Biochemist: The target is a GerMN domain-containing protein from Chitinophagaceae: MRIIFSILALTVLFSCSNNADNRTADDSTRIRELPVDSSEADIEELSKEDFYIWKVDDEEKTMRRNPKLGDDQLGVDTLITGLNEMYPKIKLEKIKQSNDTLYTQIKNADYLTEQMGSAGSEAYLAQAVLNLTAAEGVNFVRIDFEMGSHAMPDVWGKNSFKDYKVVQ

The starting minibinder is: MSEKEKYKLQLRLLFKGFIKTANSLESMIKETTDKKEKKELKKDNKELREKYFKDREEILKKLQ

This is the structural model for those sequences.
Amino acid sequence: MRIIFSILALTVLFSCSNNADNRTADDSTRIRELPVDSSEADIEELSKEDFYIWKVDDEEKTMRRNPKLGDDQLGVDTLITGLNEMYPKIKLEKIKQSNDTLYTQIKNADYLTEQMGSAGSEAYLAQAVLNLTAAEGVNFVRIDFEMGSHAMPDVWGKNSFKDYKVVQ
Amino acid sequence: MSEKEKYKLQLRLLFKGFIKTANSLESMIKETTDKKEKKELKKDNKELREKYFKDREEILKKLQ
């Protein structure tokens, strides 16, 4: 019943939006509560990755909160999905979450360790760790993979990338 | 409201609806102890994300 309800709720949203149903009395509260579009300046921005809390800029050592997210939170599974879309040559996989530690792996880390270079591997790890430790209940992230020239497996915490500054 | 603004609104509603459903599913998966129910919820979670990207791409085509 819960599974069917969740899927049905998503379907109802698309049907109402797609059909422009005028008989919906108040056009739903969700529609009226989206009057501000801070990303309206750029259609390219609308086509970019959605599933992140922080967008990391490794060159500037900055991170910007996802403007689409507002006060909402993202769970670990959604963040991993977003990381794998952002870095399609790396497949991060969740093993388990135990206490405040998230355990993950990369079964084929060749791109990360050998092809991105040290700056690229740092950018990936910063993006992954800053986002995953922002999920509720995650203080540490273990990322297991075969060590290579530019990256090694480790356990990272909320302060591992503390030199990255929040920007507006 | 222009046609383009309608599709931008649809994208926002799609994203917001996805977040609520995905957060609920992740919570249910964490709390469920029955192996069969947990497996089915994990399947629903994967299908939800696949549907999101499919629906998003359909809307983006209309903005072209």
């Amino acid at each position: 019943m819960r599974i069917i309800f969740s899927i049905l709720a998503l379907t109802v949203l698309f049907s109402c939006s797609n059909n422009a149903d005028n008989r919906t009395a108040d056009d739903s509260t969700r529609i009226r509560e989206l009057p501000v579009d801070s990303s309206e300046a750029d259609i390219e921005e609308l086509s970019k990755e959605d599933f992140y809390i922080w967008k990391v800029d490794d060159e500037e050592k900055t991170m910007r909160r996802n403007p689409k997210l507002g006060d909402d939170q993202l769970g670990v599974d959604t963040l991993i999905t977003g990381l794998n879309e952002m870095y399609p040559k790396i497949k991060l996989e969740k093993i388990k979450q135990s206490n405040d530690t998230l355990y993950t792996q990369i079964k084929n880390a060749d791109y990360l360790t050998e092809q991105m270079g040290s700056a690229g591997s740092e950018a990936y790890l910063a993006q992954a760790v800053l986002n995953l430790t922002a999920a509720e209940g995650v203080n540490f992230v273990r990322i297991d993979f075969e060590m290579g020239s530019h990256a090694m497996p480790d356990v990272w915490g909320k302060n591992s990338f503390k030199d990255y500054k929040v920007v507006q | 409201m222009s046609e383009k603004e309608k599709y931008k609104l649809q994208l926002r509603l799609l994203f917001k609806g996805f977040i609520k459903t995905a957060n609920s599913l992740e919570s249910m998966i964490k709390e469920t102890t029955d192996k069969k129910e947990k497996k089915e919820l994990k399947k629903d979670n994967k299908e939800l994300r696949e549907k999101y990207f499919k629906d998003r791409e359909e809307i983006l085509k209309k903005l072209q």

Structural biologist: Every structure and outcome here is computed, and no binding has been measured.

Biochemist: What happens in the first step, with F15H+R56H in the binder?

Structural biologist: Computed binding goes down sharply. In the starting design, F15 on helix 1 rests against target D50, F51, K68 and L69. R56 on helix 2 forms a salt bridge with target D50 and a hydrogen bond to the K48 backbone. With both histidines, no reliable pose emerges, and the blame cannot be divided between them.

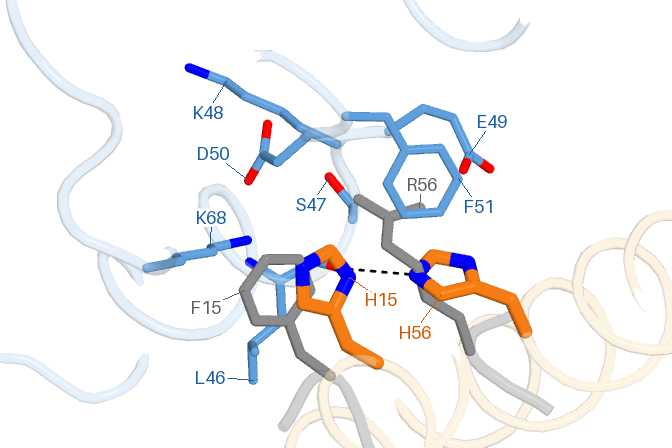
F15H+R56H near target K48, D50, F51 and K68, with old side chains gray, new ones orange and target residues blue. Dashes in these pictures mark polar contacts in a single prediction; the text counts only contacts that most of the models share.

Biochemist: And R56I alone?

Structural biologist: It badly underperforms in silico, again without a trustworthy pose. Isoleucine can make neither the salt bridge nor the hydrogen bond, which suggests that the area around target D50 needs a polar partner.

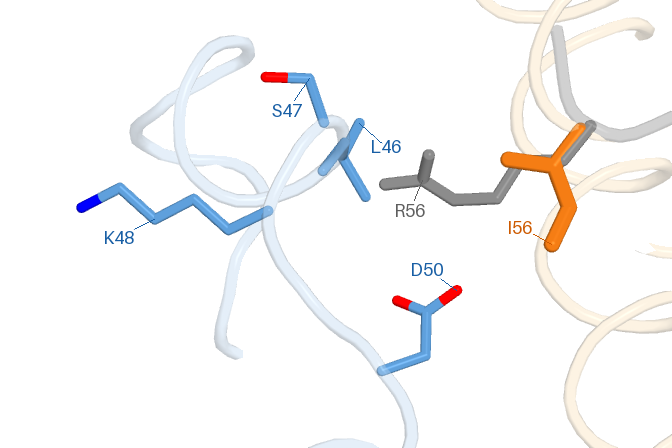
R56I laid onto the earlier pose, near target K48 and D50.

Biochemist: How does L14I fare?

Structural biologist: Computed binding is essentially unchanged, so the starting design remains the current lead. L14 on helix 1 has no stable contact, and isoleucine only grazes target C16. The pose shifts, adding salt bridges to target D72 and E85 and taking binder F18 off target T78, with no net benefit.

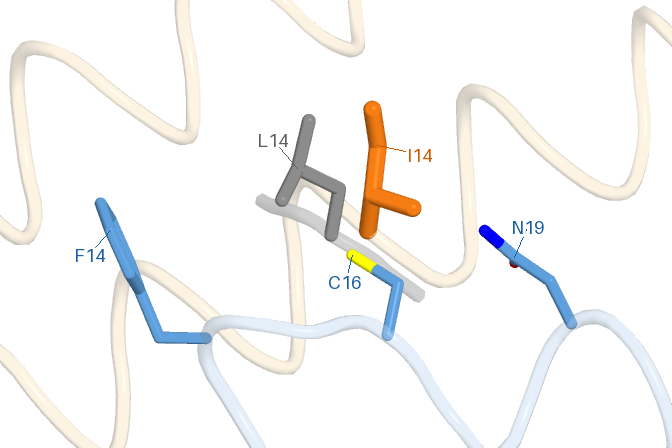
L14I near target F14, C16 and N19.

Biochemist: What about the charge reversal E40R, on helix 2?

Structural biologist: This variant outperforms the start in silico and becomes the current lead. The pose moves, but neither side chain touches the target consistently, so the contacts don't explain the gain.

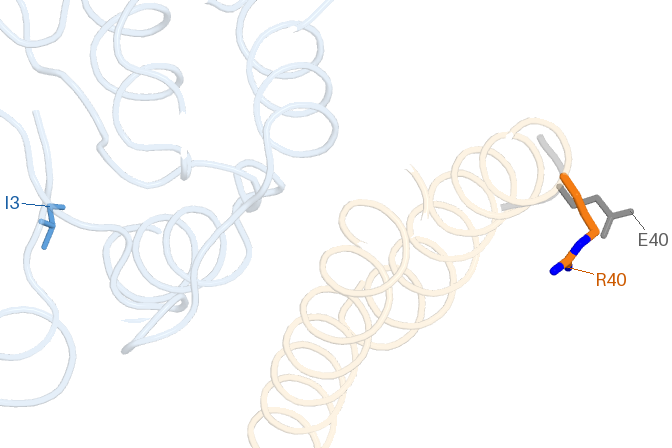
E40R near target I3.

Biochemist: With R40 carried forward, what does N23V do?

Structural biologist: Computed binding goes down steeply. N23 on helix 1 hydrogen-bonds to the backbone of target Q73. Valine has no polar group to offer that loop, a plausible reason why the variant finds no dependable pose.

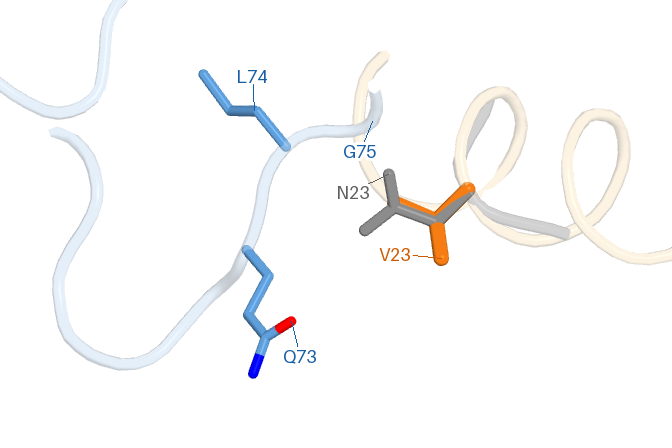
N23V laid onto the earlier pose, beside target Q73, L74 and G75.

Biochemist: How about F18I+R56Q?

Structural biologist: Computed binding goes up, and both substitutions join R40 in the current lead. On helix 1, I18 leans on target F51 as the phenylalanine did. Q56 gives up the arginine's salt bridges to target D50 and E85 and its bond to the K48 backbone, but still lies against K48 and hydrogen-bonds to D50. As the pose adjusts, binder R12 pairs with target E45 and binder R49 settles against target F51 and T78, while binder E26 loses its hydrogen bonds to T78.

Neither substitution can be credited alone. Still, position 56 evidently can do without a positive charge, and glutamine may fit because it keeps a polar link that isoleucine cannot make.

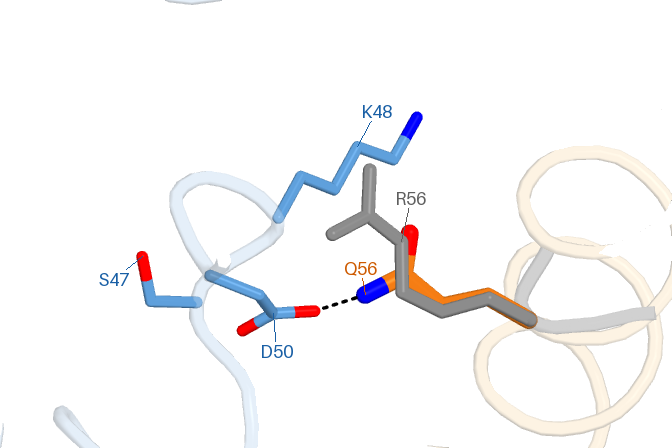
R56Q near target S47, K48 and D50, with the old binder laid onto the new pose.

Biochemist: What is the result of F15D?

Structural biologist: It underperforms the current lead by a wide margin in silico, and no convincing pose is found. Aspartate removes the ring that sits among target D50, F51, K68 and L69 and brings a negative charge near D50. Both effects probably hurt.

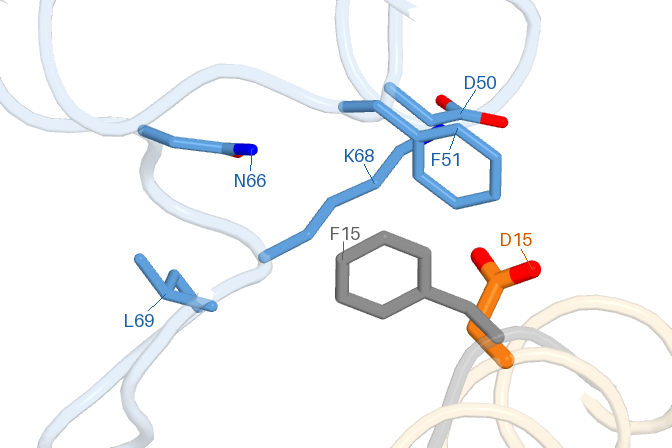
F15D laid onto the earlier pose, among target D50, F51, K68 and L69.

Biochemist: And Q10L, on helix 1?

Structural biologist: There is a large drop in computed binding. Q10 just brushes target F14, and leucine just brushes target L13. The pose shifts, costing binder R12 its salt bridge with target E45 and binder E26 its hydrogen bond to the target D77 backbone. Those losses may matter, but the faint contacts at position 10 don't explain why they occur.

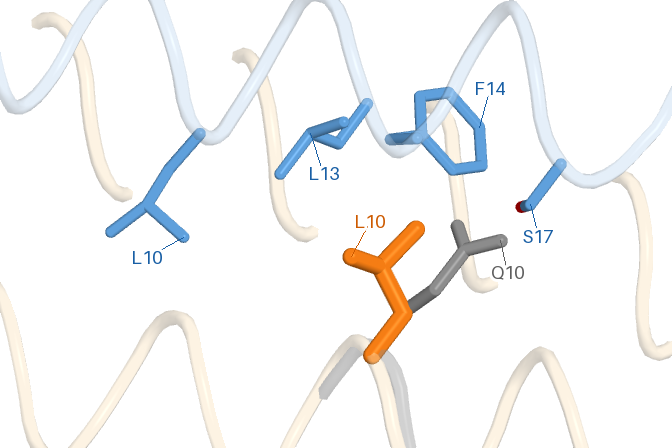
Q10L near target L13 and F14, with the old binder laid onto the new pose.

Biochemist: Suppose R40E restores the original glutamate?

Structural biologist: Computed binding holds level, and the current lead keeps R40. In this lead the arginine lies against target R2, a like charge, whereas glutamate makes no lasting contact. The earlier advantage of arginine is not apparent once I18 and Q56 are present.

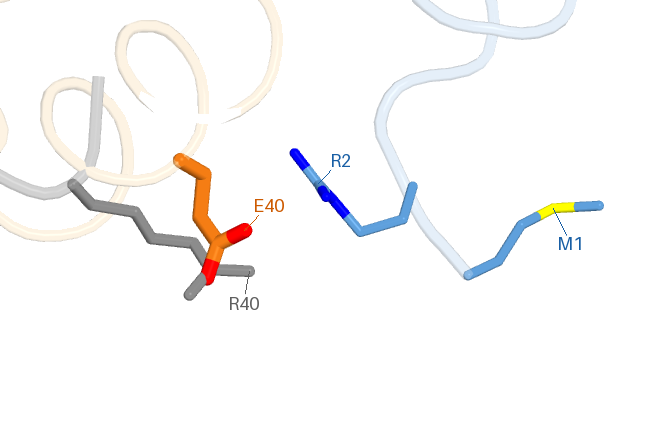
R40E near target M1 and R2.

Biochemist: What comes of K4M+L13F, both on helix 1?

Structural biologist: The pair heavily underperforms in silico. Binder K4 and L13 only skim target D42 and F14, respectively, and neither replacement holds a contact. The binder adopts a different pose altogether. Added hydrophobic surface might favor another arrangement, but that is speculation, and neither substitution is tested alone.

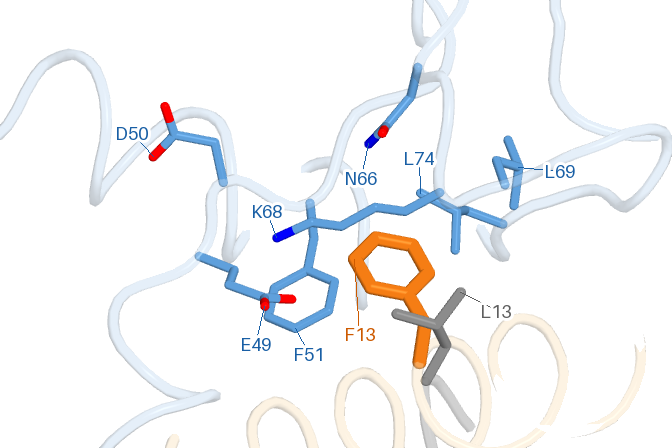
L13F near target D50, F51, K68 and L69, with the old binder laid onto the new pose.

Biochemist: How does Q10A compare?

Structural biologist: Computed binding goes down, though less than with leucine. A light touch on target F14 gives way to one on target V12, and binder R40 moves away from target R2 as the pose shifts. Both nonpolar replacements do worse than glutamine, so its polarity may help in a way these contacts don't reveal.

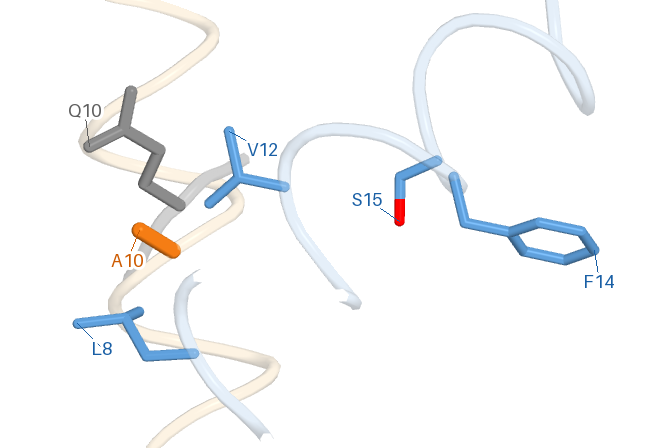
Q10A near target V12 and F14.

Biochemist: What about F15R+E37A?

Structural biologist: That combination strongly underperforms in silico. R15 still reaches target D50 and K68, but loses F51 and L69 and puts positive charge close to K68. In the shifted pose, binder K8 and R12 lose their salt bridges to target D42 and E45, and binder K16 its bond to the target K68 backbone. Position 37 on helix 2 has no regular contact before or after. That makes F15R the likelier cause, in keeping with F15D, although this step doesn't isolate it.

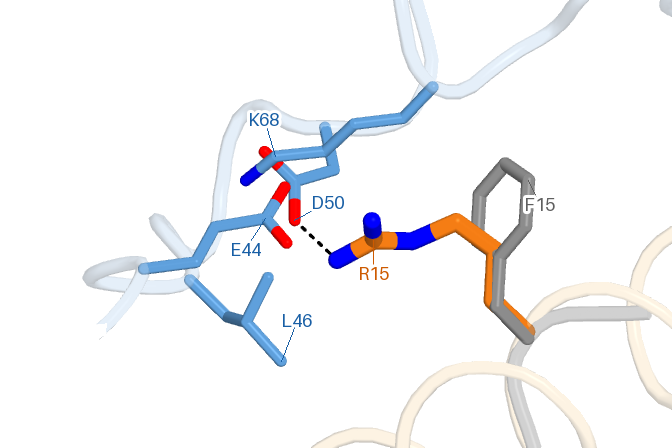
F15R near target D50 and K68, with the old binder laid onto the new pose.

Biochemist: And an aromatic substitution, R40F?

Structural biologist: It performs on a par with the current lead in silico and is not kept. The contact with target R2 disappears, and a shift in pose brings binder I19 against target F51. In this background, position 40 appears to accept positive, negative and aromatic side chains alike.

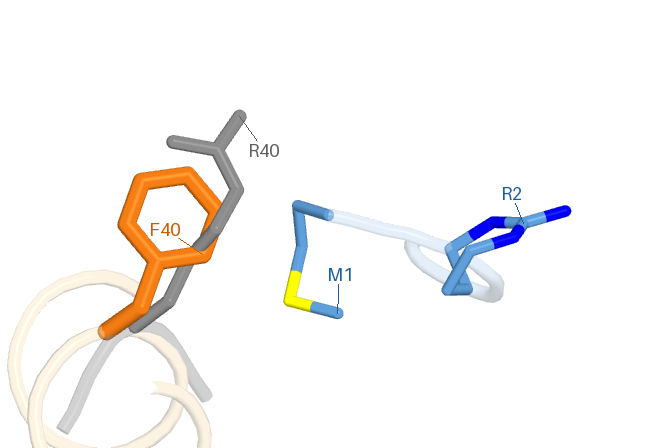
R40F near target M1 and R2.

Biochemist: What does Y52M do on helix 2?

Structural biologist: Computed binding goes down a long way, and the pose becomes uncertain. Y52 hydrogen-bonds to target D50 while resting on target F51. Methionine is hydrophobic but has neither the hydroxyl nor the flat ring, so it probably cannot serve both neighbors.

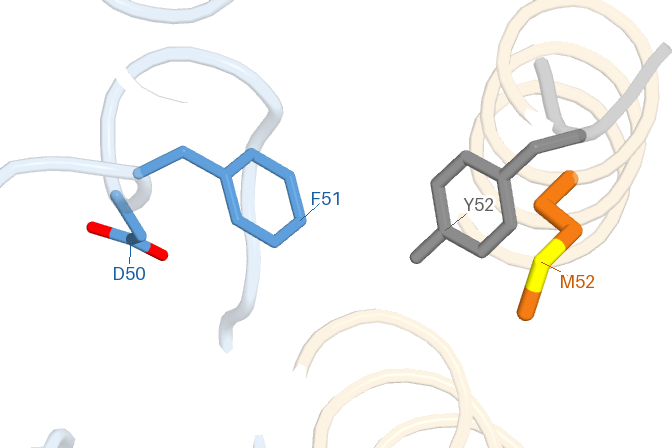
Y52M beside target D50 and F51.

Biochemist: How does E26Q+Q56M turn out?

Structural biologist: It severely underperforms in silico. E26 on helix 1 lies against target G75 and D77 and hydrogen-bonds to the backbone of V76 and D77, while Q56 bonds to target D50. The variant takes a different pose in which neither new residue keeps a contact. Both substitutions disturb polar interactions, so either could be responsible.

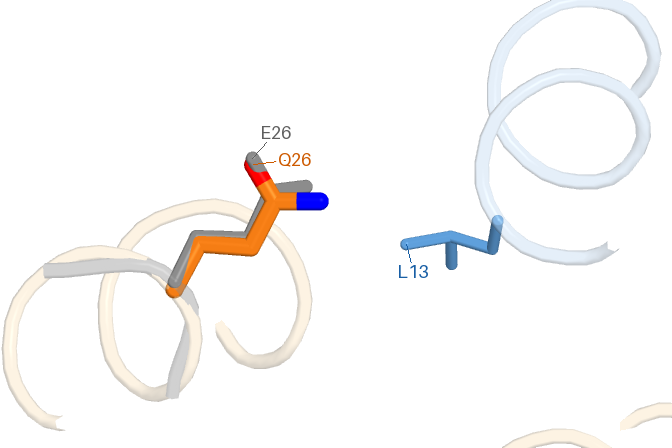
E26Q near target L13, with the old binder laid onto the new pose.

Biochemist: And L9M?

Structural biologist: Computed binding stays about where it is, as does the current lead. Neither side chain at this helix 1 position engages the target steadily, which probably explains the tolerance. The pose shifts and binder R40 parts from target R2, to no evident effect.

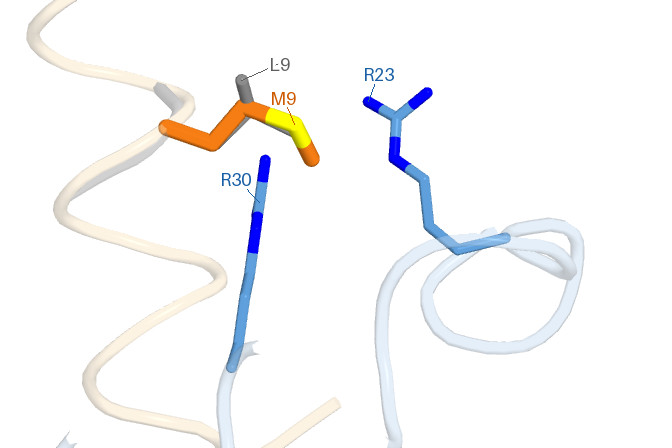
L9M near target R23 and R30, with the old binder laid onto the new pose.

Biochemist: Binder E26 sits near the like charge of target D77. What happens with E26R?

Structural biologist: Computed binding goes down drastically, with no credible pose. Charge pairing alone would suggest an improvement, but the glutamate's hydrogen bonds go to the backbone at the start of a target helix. Exposed NH groups at such sites suit a carboxylate, and arginine cannot accept their hydrogen bonds. That reading also fits the poor result with E26Q+Q56M.

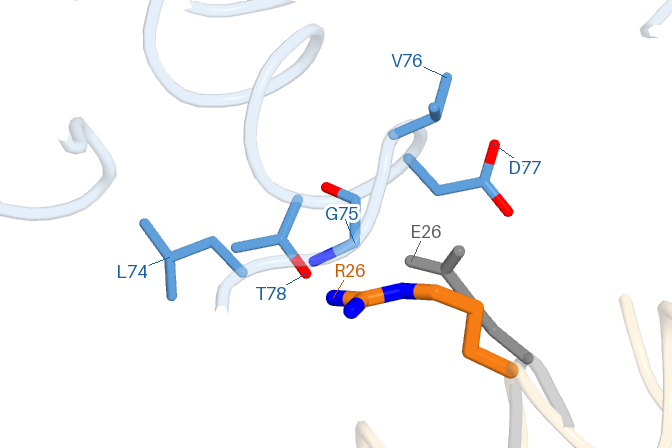
E26R laid onto the earlier pose, near target G75, V76, D77 and T78.

Biochemist: What of L60F, toward the end of helix 2?

Structural biologist: The two designs are comparable in silico, so leucine stays. Either side chain nestles against target L46 and K48, and the larger ring seems to add little. The pose shifts, forming a salt bridge between binder E57 and target K48 and separating binder R40 from target R2.

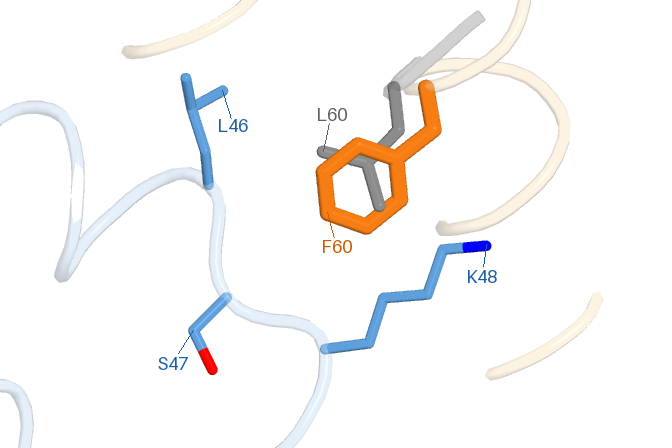
L60F beside target L46, S47 and K48.

Biochemist: And K6L+K8R, on helix 1?

Structural biologist: Computed binding is much the same, and the current lead stands. Position 6 makes no consistent contact either way. K8 forms a salt bridge with target D42 and rests on E45, whereas R8, in a shifted pose, only glances off target V36, D42 and E45. That bridge may be dispensable, at least with a positive charge still nearby.

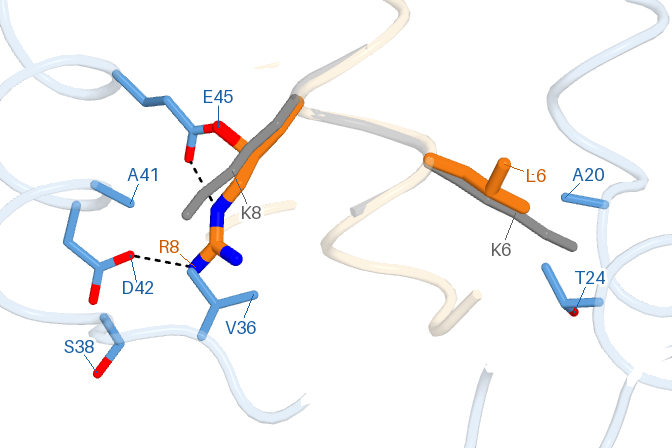
K6L+K8R near target V36, D42 and E45, with the old binder laid onto the new pose.

Biochemist: Which design is best overall?

Structural biologist: The one carrying F18I+E40R+R56Q, which far outperforms the start in silico and has a confidently predicted interface. Its sequence is: MSEKEKYKLQLRLLFKGIIKTANSLESMIKETTDKKEKKRLKKDNKELREKYFKDQEEILKKLQ

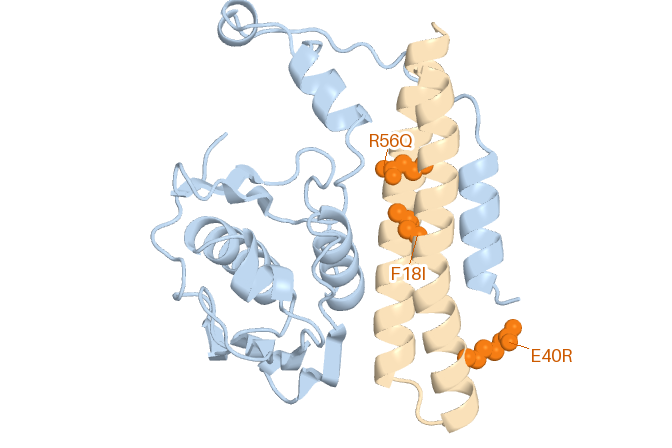
The final complex, with the target pale blue, the binder pale orange and side chains that differ from the start as orange spheres.

Biochemist: So what does this target want from a binder?

Structural biologist: The predictions favor aromatic and hydrophobic cover around target F51, bordered by well-placed hydrogen bonds. Binder F15 and Y52 look central, with I18, R49 and F53 also resting on F51. Position 56 does best with a polar partner for target D50, namely glutamine when paired with I18. Further along the interface, the models favor asparagine at 23 and glutamate at 26 to engage the target backbone from Q73 to D77.

Binder K8, R12 and K16 face target D42, E45 and D72, though their individual value is not established. Positions 9, 14, 40 and 60 tolerate the substitutions tried, while glutamine is preferred at 10 despite its slight contact.

The predictions argue against a charge at 15, against nonpolar residues at 10, 23 or 56, and against methionine at 52. They also disfavor reversing the charge at 26, where the target's backbone appears to matter more than the acidic side chain next door.